Interviewer: The target is 291_t:CDS:1 from Gigasporaceae, possibly a single domain of it: MSSKNNDGFAIIQENPCPSQNSLQKEIDALFAVVYDLLKTLPIDLKLSVEEILAPREQNTEKQPRPQNRFILYRKAYIAHAKEEDPDRTRSMSIDEISKEAAQNWETLPRQAKQFFTILAEIADKRHKQLYPDYIYRPQKKETNEEFGEYIDYSECS

The starting design is an 86-residue minibinder: RRRRRRRREFYRAAAERAERFLREAERESGGGISLETIASAASRFYEEFKDEVDEDEAEDLVVFGLKSGNTALAIFFADFFLLLLQ

The predicted pose of the binder on its target:
């Protein structure tokens, strides 16, 4: 079974009843948008798109949560901070880095926020491919919704 | 009649127009939706709507498309957003 899907991005079907192949076609199309945004991105990324999207950790007995756009942004923020000032970054706790990343997120240009917003959609769709039986667990968040989806680092507790 | 109510009506109306452009492009392409079909539809929408939608509104339309669960619509608005930036 060869994979032959490079001749342009796959046909995106709007009709219901999507298959795993249809989901992959949507992911491929969203990647195309992400790479177009990357061409004019007004911030300096030190990680590739795939490095940002890489799963944090896999546990075969557990289904990890999908990475939201703050988690994805924080990876990029940390990589940038390590290049700018590795000694300072090394001395910072996760809580300190996350607070800094959240503050910096608020001042990002719209194009950069869109980039991570679409990346989060890719991550969510990839998560559905990997864990089709995942039972999502709604979180009781009531702050500035859609934007303050901050994941507590002590989520394992 | 405040800004918020007009914004909701604006986004809904833009989405309905976008869906018409997508359906027209789908019919012209023989019933399929591809990235090229979406880009062509977005380009036609851009030529008609570029003076009615600013960059902030275009950004919001991308988010609206993503939240709708309609990936083709989200890509349509992302293509439109990129056209406005150029």
């Amino acid at each position: 079974m060869s994979s032959k899907n490079n001749d342009g991005f796959a046909i995106i079907q709007e009709n219901p009843c999507p298959s795993q192949n249809s989901l992959q076609k949507e992911i491929d199309a969203l990647f195309a948008v992400v790479y177009d945004l990357l061409k004019t991105l007004p911030i300096d990324l030190k990680l590739s798109v795939e490095e940002i999207l890489a799963p944090r950790e896999q546990n075969t007995e557990k289904q990890p949560r999908p990475q939201n756009r703050f988690i994805l942004y924080r990876k990029a923020y940390i990589a940038h901070a390590k290049e700018e000032d590795p000694d300072r970054t090394r001395s910072m706790s996760i809580d300190e880095i996350s607070k800094e990343a959240a503050q910096n997120w608020e001042t990002l240009p719209r194009q950069a926020k869109q980039f991570f917003t679409i990346l989060a959609e890719i991550a969510d769709k990839r998560h559905k491919q990997l864990y089709p039986d995942y039972i999502y667990r709604p979180q009781k968040k009531e702050t500035n919704e859609e934007f303050g989806e901050y994941i507590d680092y002590s989520e394992c507790s | 009649r405040r800004r918020r109510r007009r914004r909701r009506e604006f986004y809904r109306a833009a989405a309905e127009r976008a869906e018409r452009f997508l359906r027209e492009a789908e019919r012209e392409s023989g019933g399929g939706i591809s990235l090229e079909t979406i880009a062509s539809a977005a380009s036609r929408f851009y030529e008609e709507f570029k003076d009615e939608v600013d960059e902030d509104e275009a950004e919001d339309l991308v988010v609206f498309g993503l939240k709708s669960g309609n990936t083709a619509l989200a890509i349509f608005f992302a293509d439109f957003f990129l056209l406005l930036l150029q």

Where do they meet?

Designer: On a helical surface of the target, where nonpolar A29, L30, V33 and L37 lie among acidic E26 and D36. A second stretch contributes R110, Q111, Q114 and E121. Every structure and binding effect we discuss is computed, not measured.

Interviewer: Would L22M, I33T and D56N make the binder better?

Designer: Binder L22 and I33 have no lasting target contact, while D56, on helix 3, forms a salt bridge with target R110. Probably not; it looks worse. No reliable binding arrangement emerges. Losing the charge pair may contribute, but the mutations can't be separated.

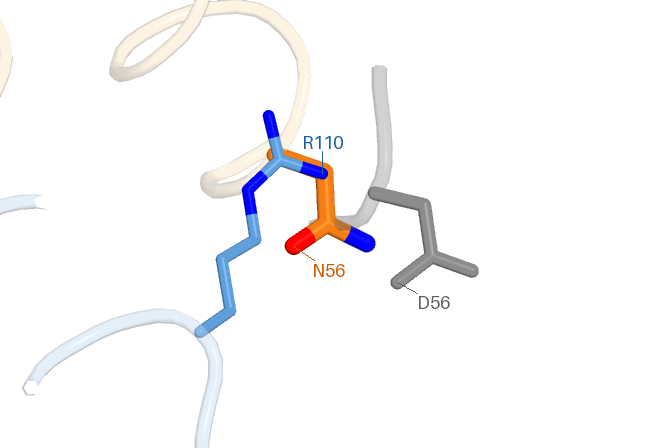
D56N beside target R110, with the old side chain gray, the new one orange and the target blue. The close-ups each come from a single predicted structure, whose polar contacts are dashed; the text counts only contacts that most of the models share.

Interviewer: With L66D and T71D, would the complex be more or less stable?

Designer: L66, on helix 3, rests against target E121, and T71, on helix 4, against target E26 and L30. Much less stable, by prediction, with no dependable placement. Both aspartates would face glutamates, so repulsion is plausible.

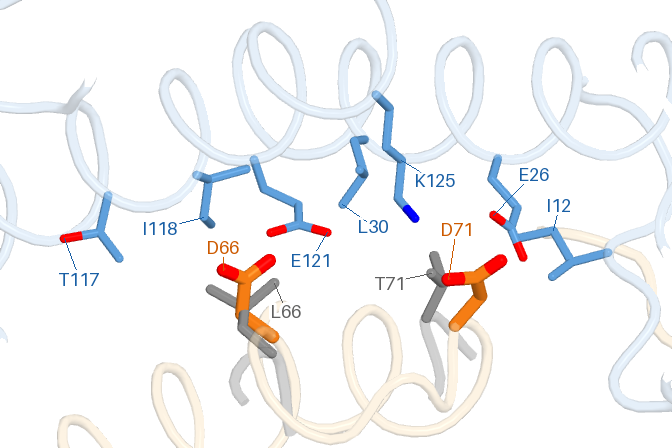
T71D and L66D near target E26, L30 and E121.

Interviewer: Which way does binding move with L22Y, L35A and L66F?

Designer: L22 has no steady partner, L35 on helix 2 meets target A29, and L66 meets target E121. Predicted binding falls sharply, and the docking is uncertain. Alanine may leave a gap, or phenylalanine may crowd its neighbors.

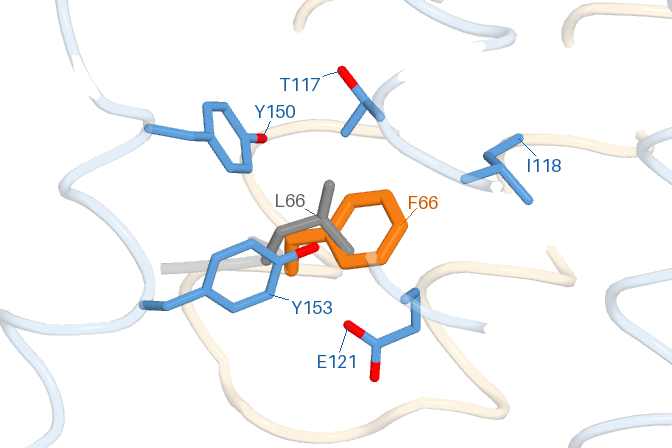
L66F near target T117, I118 and E121.

Interviewer: Suppose someone swaps in L22K, D56H and E59R. Is that an upgrade?

Designer: Unlike L22, both acids engage the target, pairing with R110. E59 also has a backbone hydrogen bond with target Q114. No, a large predicted downgrade, without a convincing complex. Removing both acids and setting arginine against arginine probably hurts. The starting design remains the parent sequence.

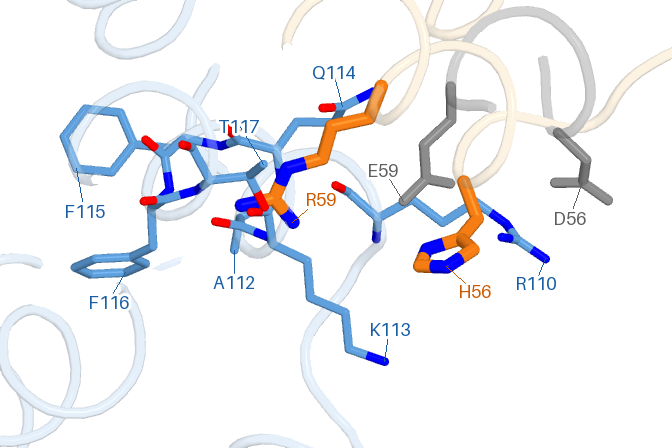
E59R and D56H near target R110, K113 and Q114.

Interviewer: Would G32E, L35V and L82M improve the binder?

Designer: G32 is a loop residue without a regular partner. L35 touches target A29, and L82, on helix 4, touches target D36 and L37. Probably yes, by a wide margin. V35 and M82 keep those partners while the binder shifts. Compact valine and flexible methionine may seat better, though the contacts don't single out a cause. E32 stays unengaged. All three enter the parent sequence.

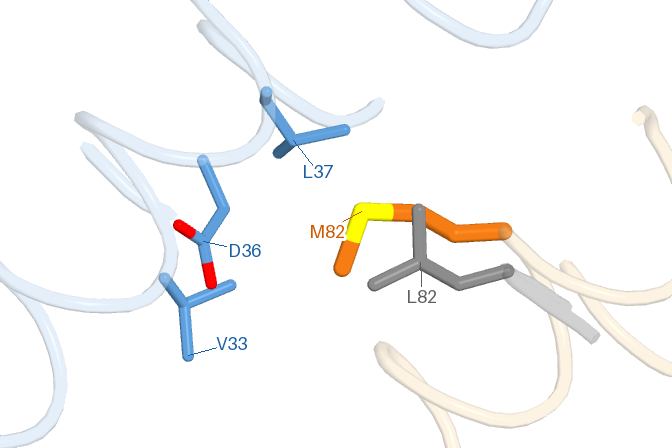
L82M beside target V33, D36 and L37.

Interviewer: If S68Q and I75V go in, is the complex more or less stable?

Designer: S68, on helix 3, makes no steady contact; I75, on helix 4, lies against target A29 and V33. More stable, in the prediction. V75 retains both partners and Q68 finds none. Binder A78 now reaches target V33, while binder E55 loses a salt bridge to target R110. The smaller valine may let the helix settle closer. Both mutations carry forward.

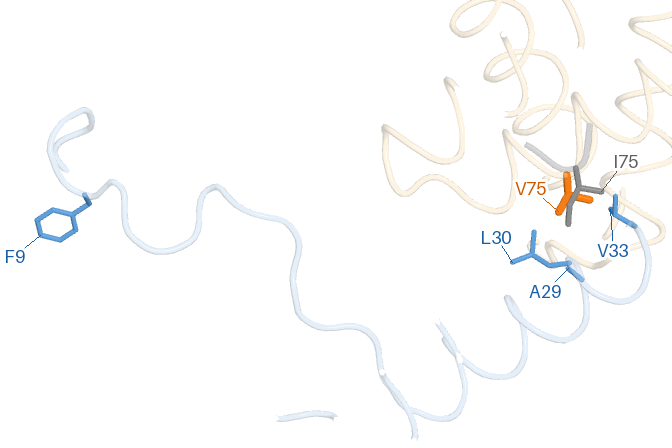
I75V beside target A29, L30 and V33.

Interviewer: In which direction do R5E and F64M take binding?

Designer: Neither R5, on helix 1, nor F64, on helix 3, consistently touches the target here. No clear change is predicted. The binder shifts, but the replacements also lack partners, which may explain the tie. Neither is kept.

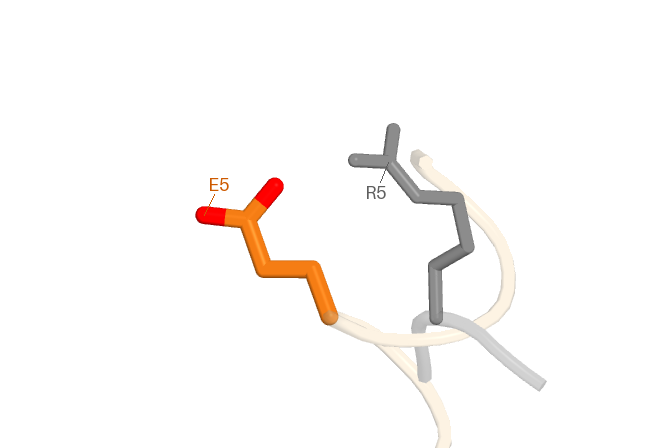
R5E, with no target residue close enough to draw.

Interviewer: Would R5N, V75I and F81H be an upgrade?

Designer: R5 is unengaged, V75 meets target A29 and V33, and F81, on helix 4, nestles among target L37, R110, Q111 and Q114. No, a steep predicted downgrade, with no trustworthy placement. Earlier designs dock with I75, so I suspect F81H: smaller, more polar histidine may fill that space poorly.

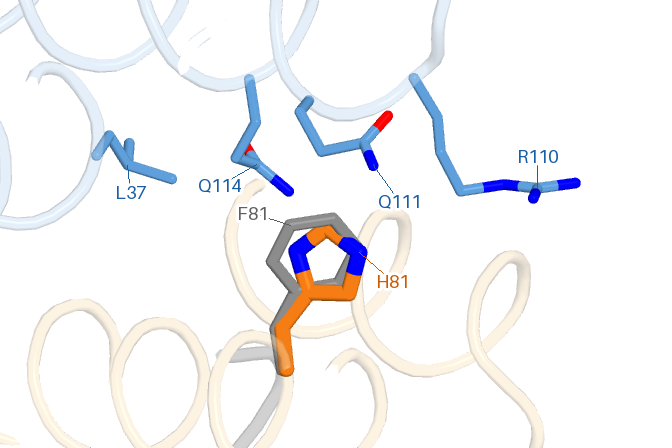
F81H among target L37, R110, Q111 and Q114.

Interviewer: Do E59K, D60Q and L85K make a better binder?

Designer: E59 holds target R110 and Q114, neighboring D60 has no steady partner, and L85, on helix 4, touches target Q111. Probably not; this candidate looks far worse. It docks differently, with K59 against target V33 and L37, both lysines pairing with target D36, and Q60 hydrogen-bonding to R110. K85 also approaches the like charge of target K39. The new salt bridges apparently can't replace the original arrangement.

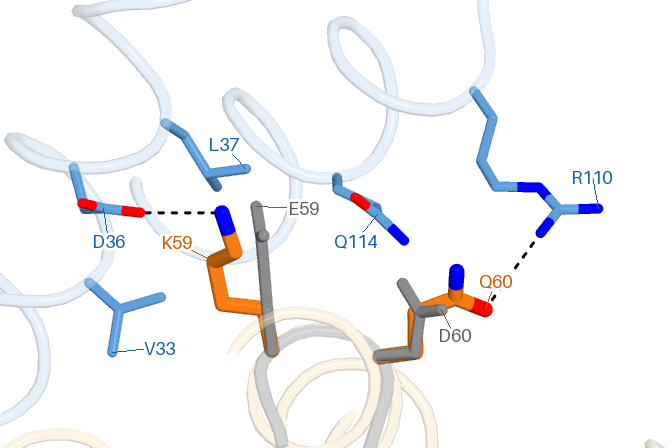
E59K and D60Q with target V33, D36, L37, R110 and Q114.

Interviewer: Would R8W, E55R and L85V leave the complex more or less stable?

Designer: R8, on helix 1, grazes target E155, E55 on helix 3 currently has no partner, and L85 meets target Q111. Far less stable, as modelled. W8 lies against target Y153, but R55 only brushes target R110, and V85 scarcely reaches Q111. The binder shifts and its E59 stops packing against R110, perhaps disturbed by the added positive charge.

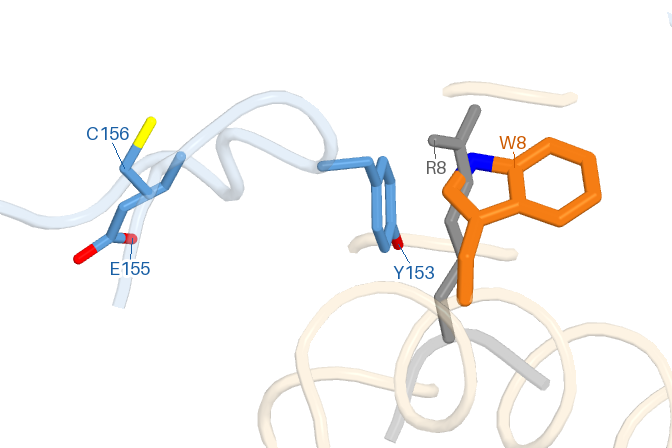
R8W near target Y153, E155 and C156.

Interviewer: Does binding go up or down with E59Y and T71D?

Designer: E59 engages target R110 and Q114; T71 sits against target E26 and L30. Far down, by prediction, and no clear docking emerges. Tyrosine can't supply the salt bridge, and aspartate again faces E26, so either could be responsible.

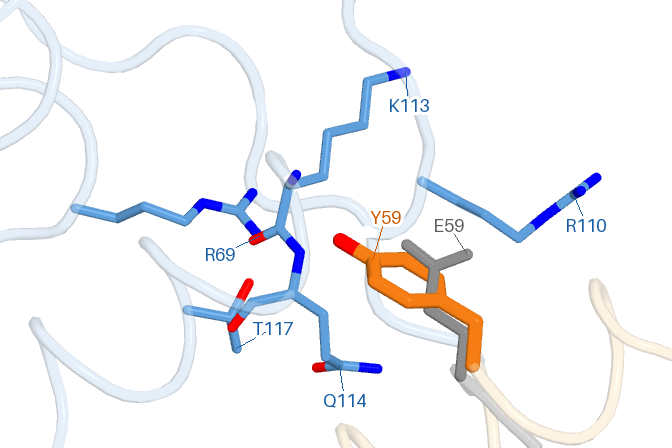
E59Y near target R110, K113 and Q114.

Interviewer: Suppose S29K, I33L and D56E go in. An upgrade?

Designer: S29, on helix 1, and loop residue I33 lack steady contacts, while D56 pairs with target R110. Yes, a predicted upgrade. E56 preserves the salt bridge, K29 and L33 stay unengaged, and binder K67 gains contact with target Y153. Glutamate's reach may help, or the other mutations may act indirectly. All three join the parent sequence.

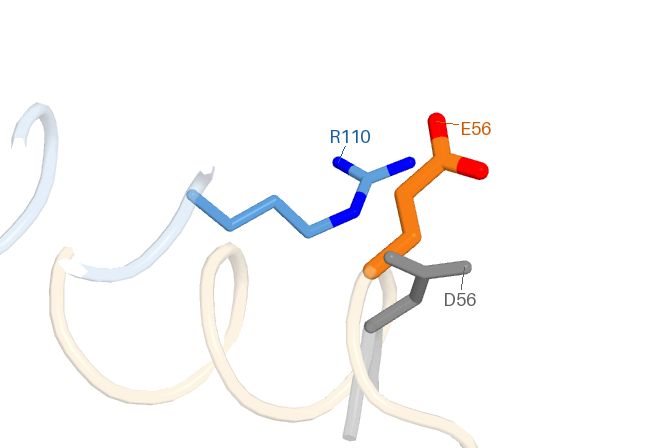
D56E beside target R110.

Interviewer: Would the binder be better with V35K, F64K and T71F?

Designer: V35 covers target A29 and A32, F64 now touches target Y153, and T71 meets target E26 and L30. Probably not; it looks much worse and can't be placed reliably. Lysines may suit those packing positions poorly, and phenylalanine may be too large at 71.

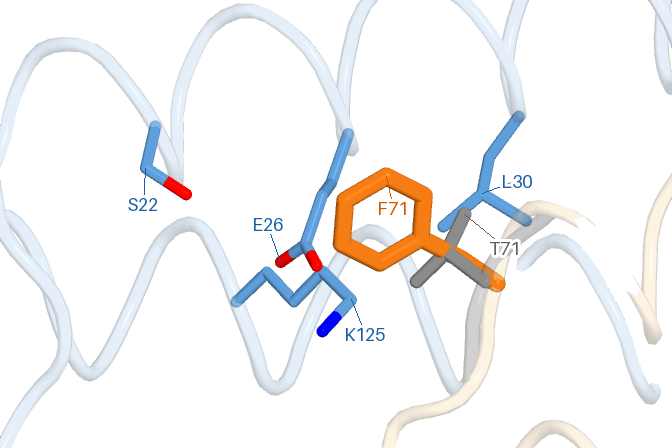
T71F near target E26, L30 and K125.

Interviewer: With R4I, R8N and L85H, does the complex gain or lose stability?

Designer: On helix 1, R4 skims target E155, while R8 hydrogen-bonds to the target's C156 backbone and touches S157. L85 meets target Q111. It is predicted to lose a great deal. I4 and N8 have no lasting contacts, whereas H85 keeps Q111 and adds a hydrogen bond. Releasing the target's tail may be the cost.

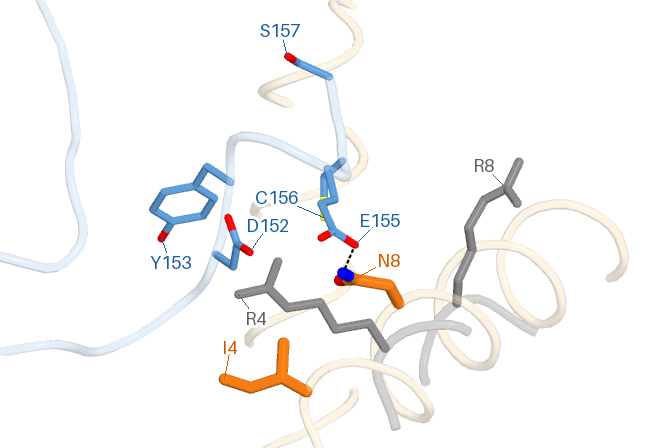
R8N and R4I near target E155, C156 and S157.

Interviewer: What direction does binding take with F64L and L66Y?

Designer: F64 leans on target Y153, and L66 on target E121. Steeply downward, in the prediction, with no credible arrangement. Both candidates with an aromatic ring at 66 fare badly, suggesting limited room, though each carries other mutations.

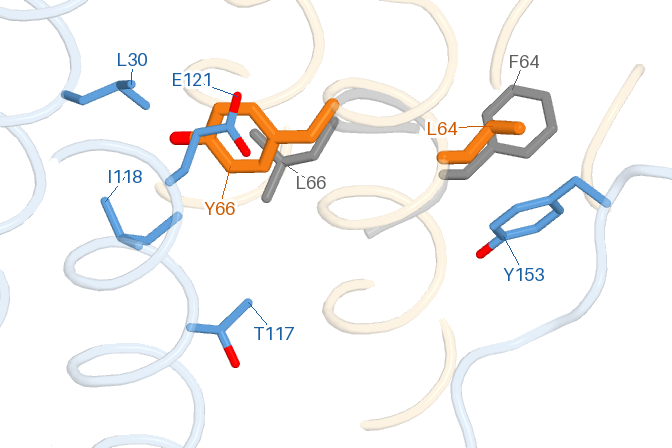
L66Y and F64L near target I118, E121 and Y153.

Interviewer: Would swapping in D79Y and L85Q be an upgrade?

Designer: D79, on helix 4, sits near the like charge of target D36, and L85 touches target Q111. Yes, a predicted upgrade. The binder shifts, and Y79 rests against target V33 and D36, hydrogen-bonding to the latter. Q85 both packs against and hydrogen-bonds to Q111. Relieving repulsion plausibly helps, although neither mutation appears alone. Both are kept.

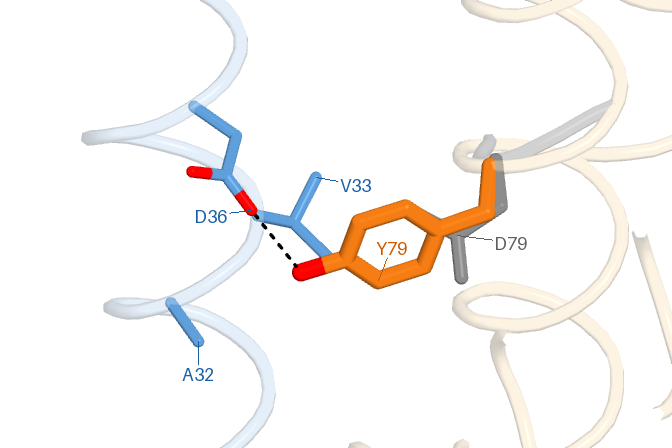
D79Y beside target A32, V33 and D36.

Interviewer: Which design comes out best overall?

Designer: That candidate, with a confidently modelled interface and far better predicted binding than the start: RRRRRRRREFYRAAAERAERFLREAEREKGGELSVETIASAASRFYEEFKDEVDEEEAEDLVVFGLKQGNTALAVFFAYFFMLLQQ

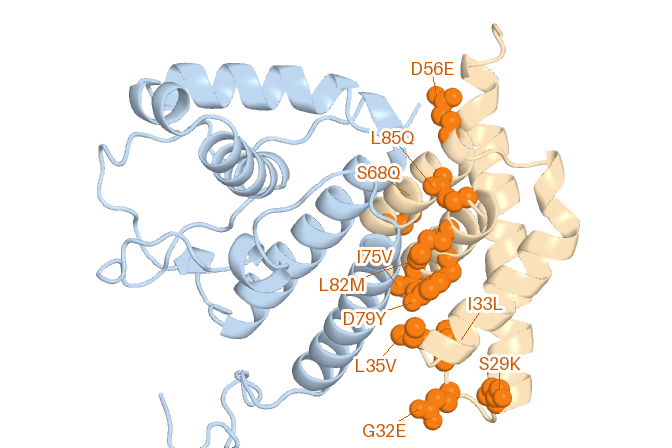
The final complex, with the target pale blue, the binder pale orange and side chains that differ from the start as orange spheres.

Interviewer: So what does this target want from a binder?

Designer: The predictions favor compact nonpolar side chains at binder positions 35, 75 and 78, over target A29, A32 and V33. Farther along, they favor M82 against target D36 and L37, and F81 between target L37 and the R110 to Q114 stretch. They also favor acids at 56 and 59 facing R110, although only E59 retains its salt bridge in the final model. Neutral hydrogen-bonding groups, Y79 and Q85, suit target D36 and Q111.

Modest, uncharged L66 and T71 look worth preserving, as do contacts with the target's tail, such as binder K67 against Y153. The predictions discourage acids or aromatic rings at 66 and 71, positive charge facing R110, and histidine at 81. Because every candidate combines mutations, these preferences for individual positions remain inferences.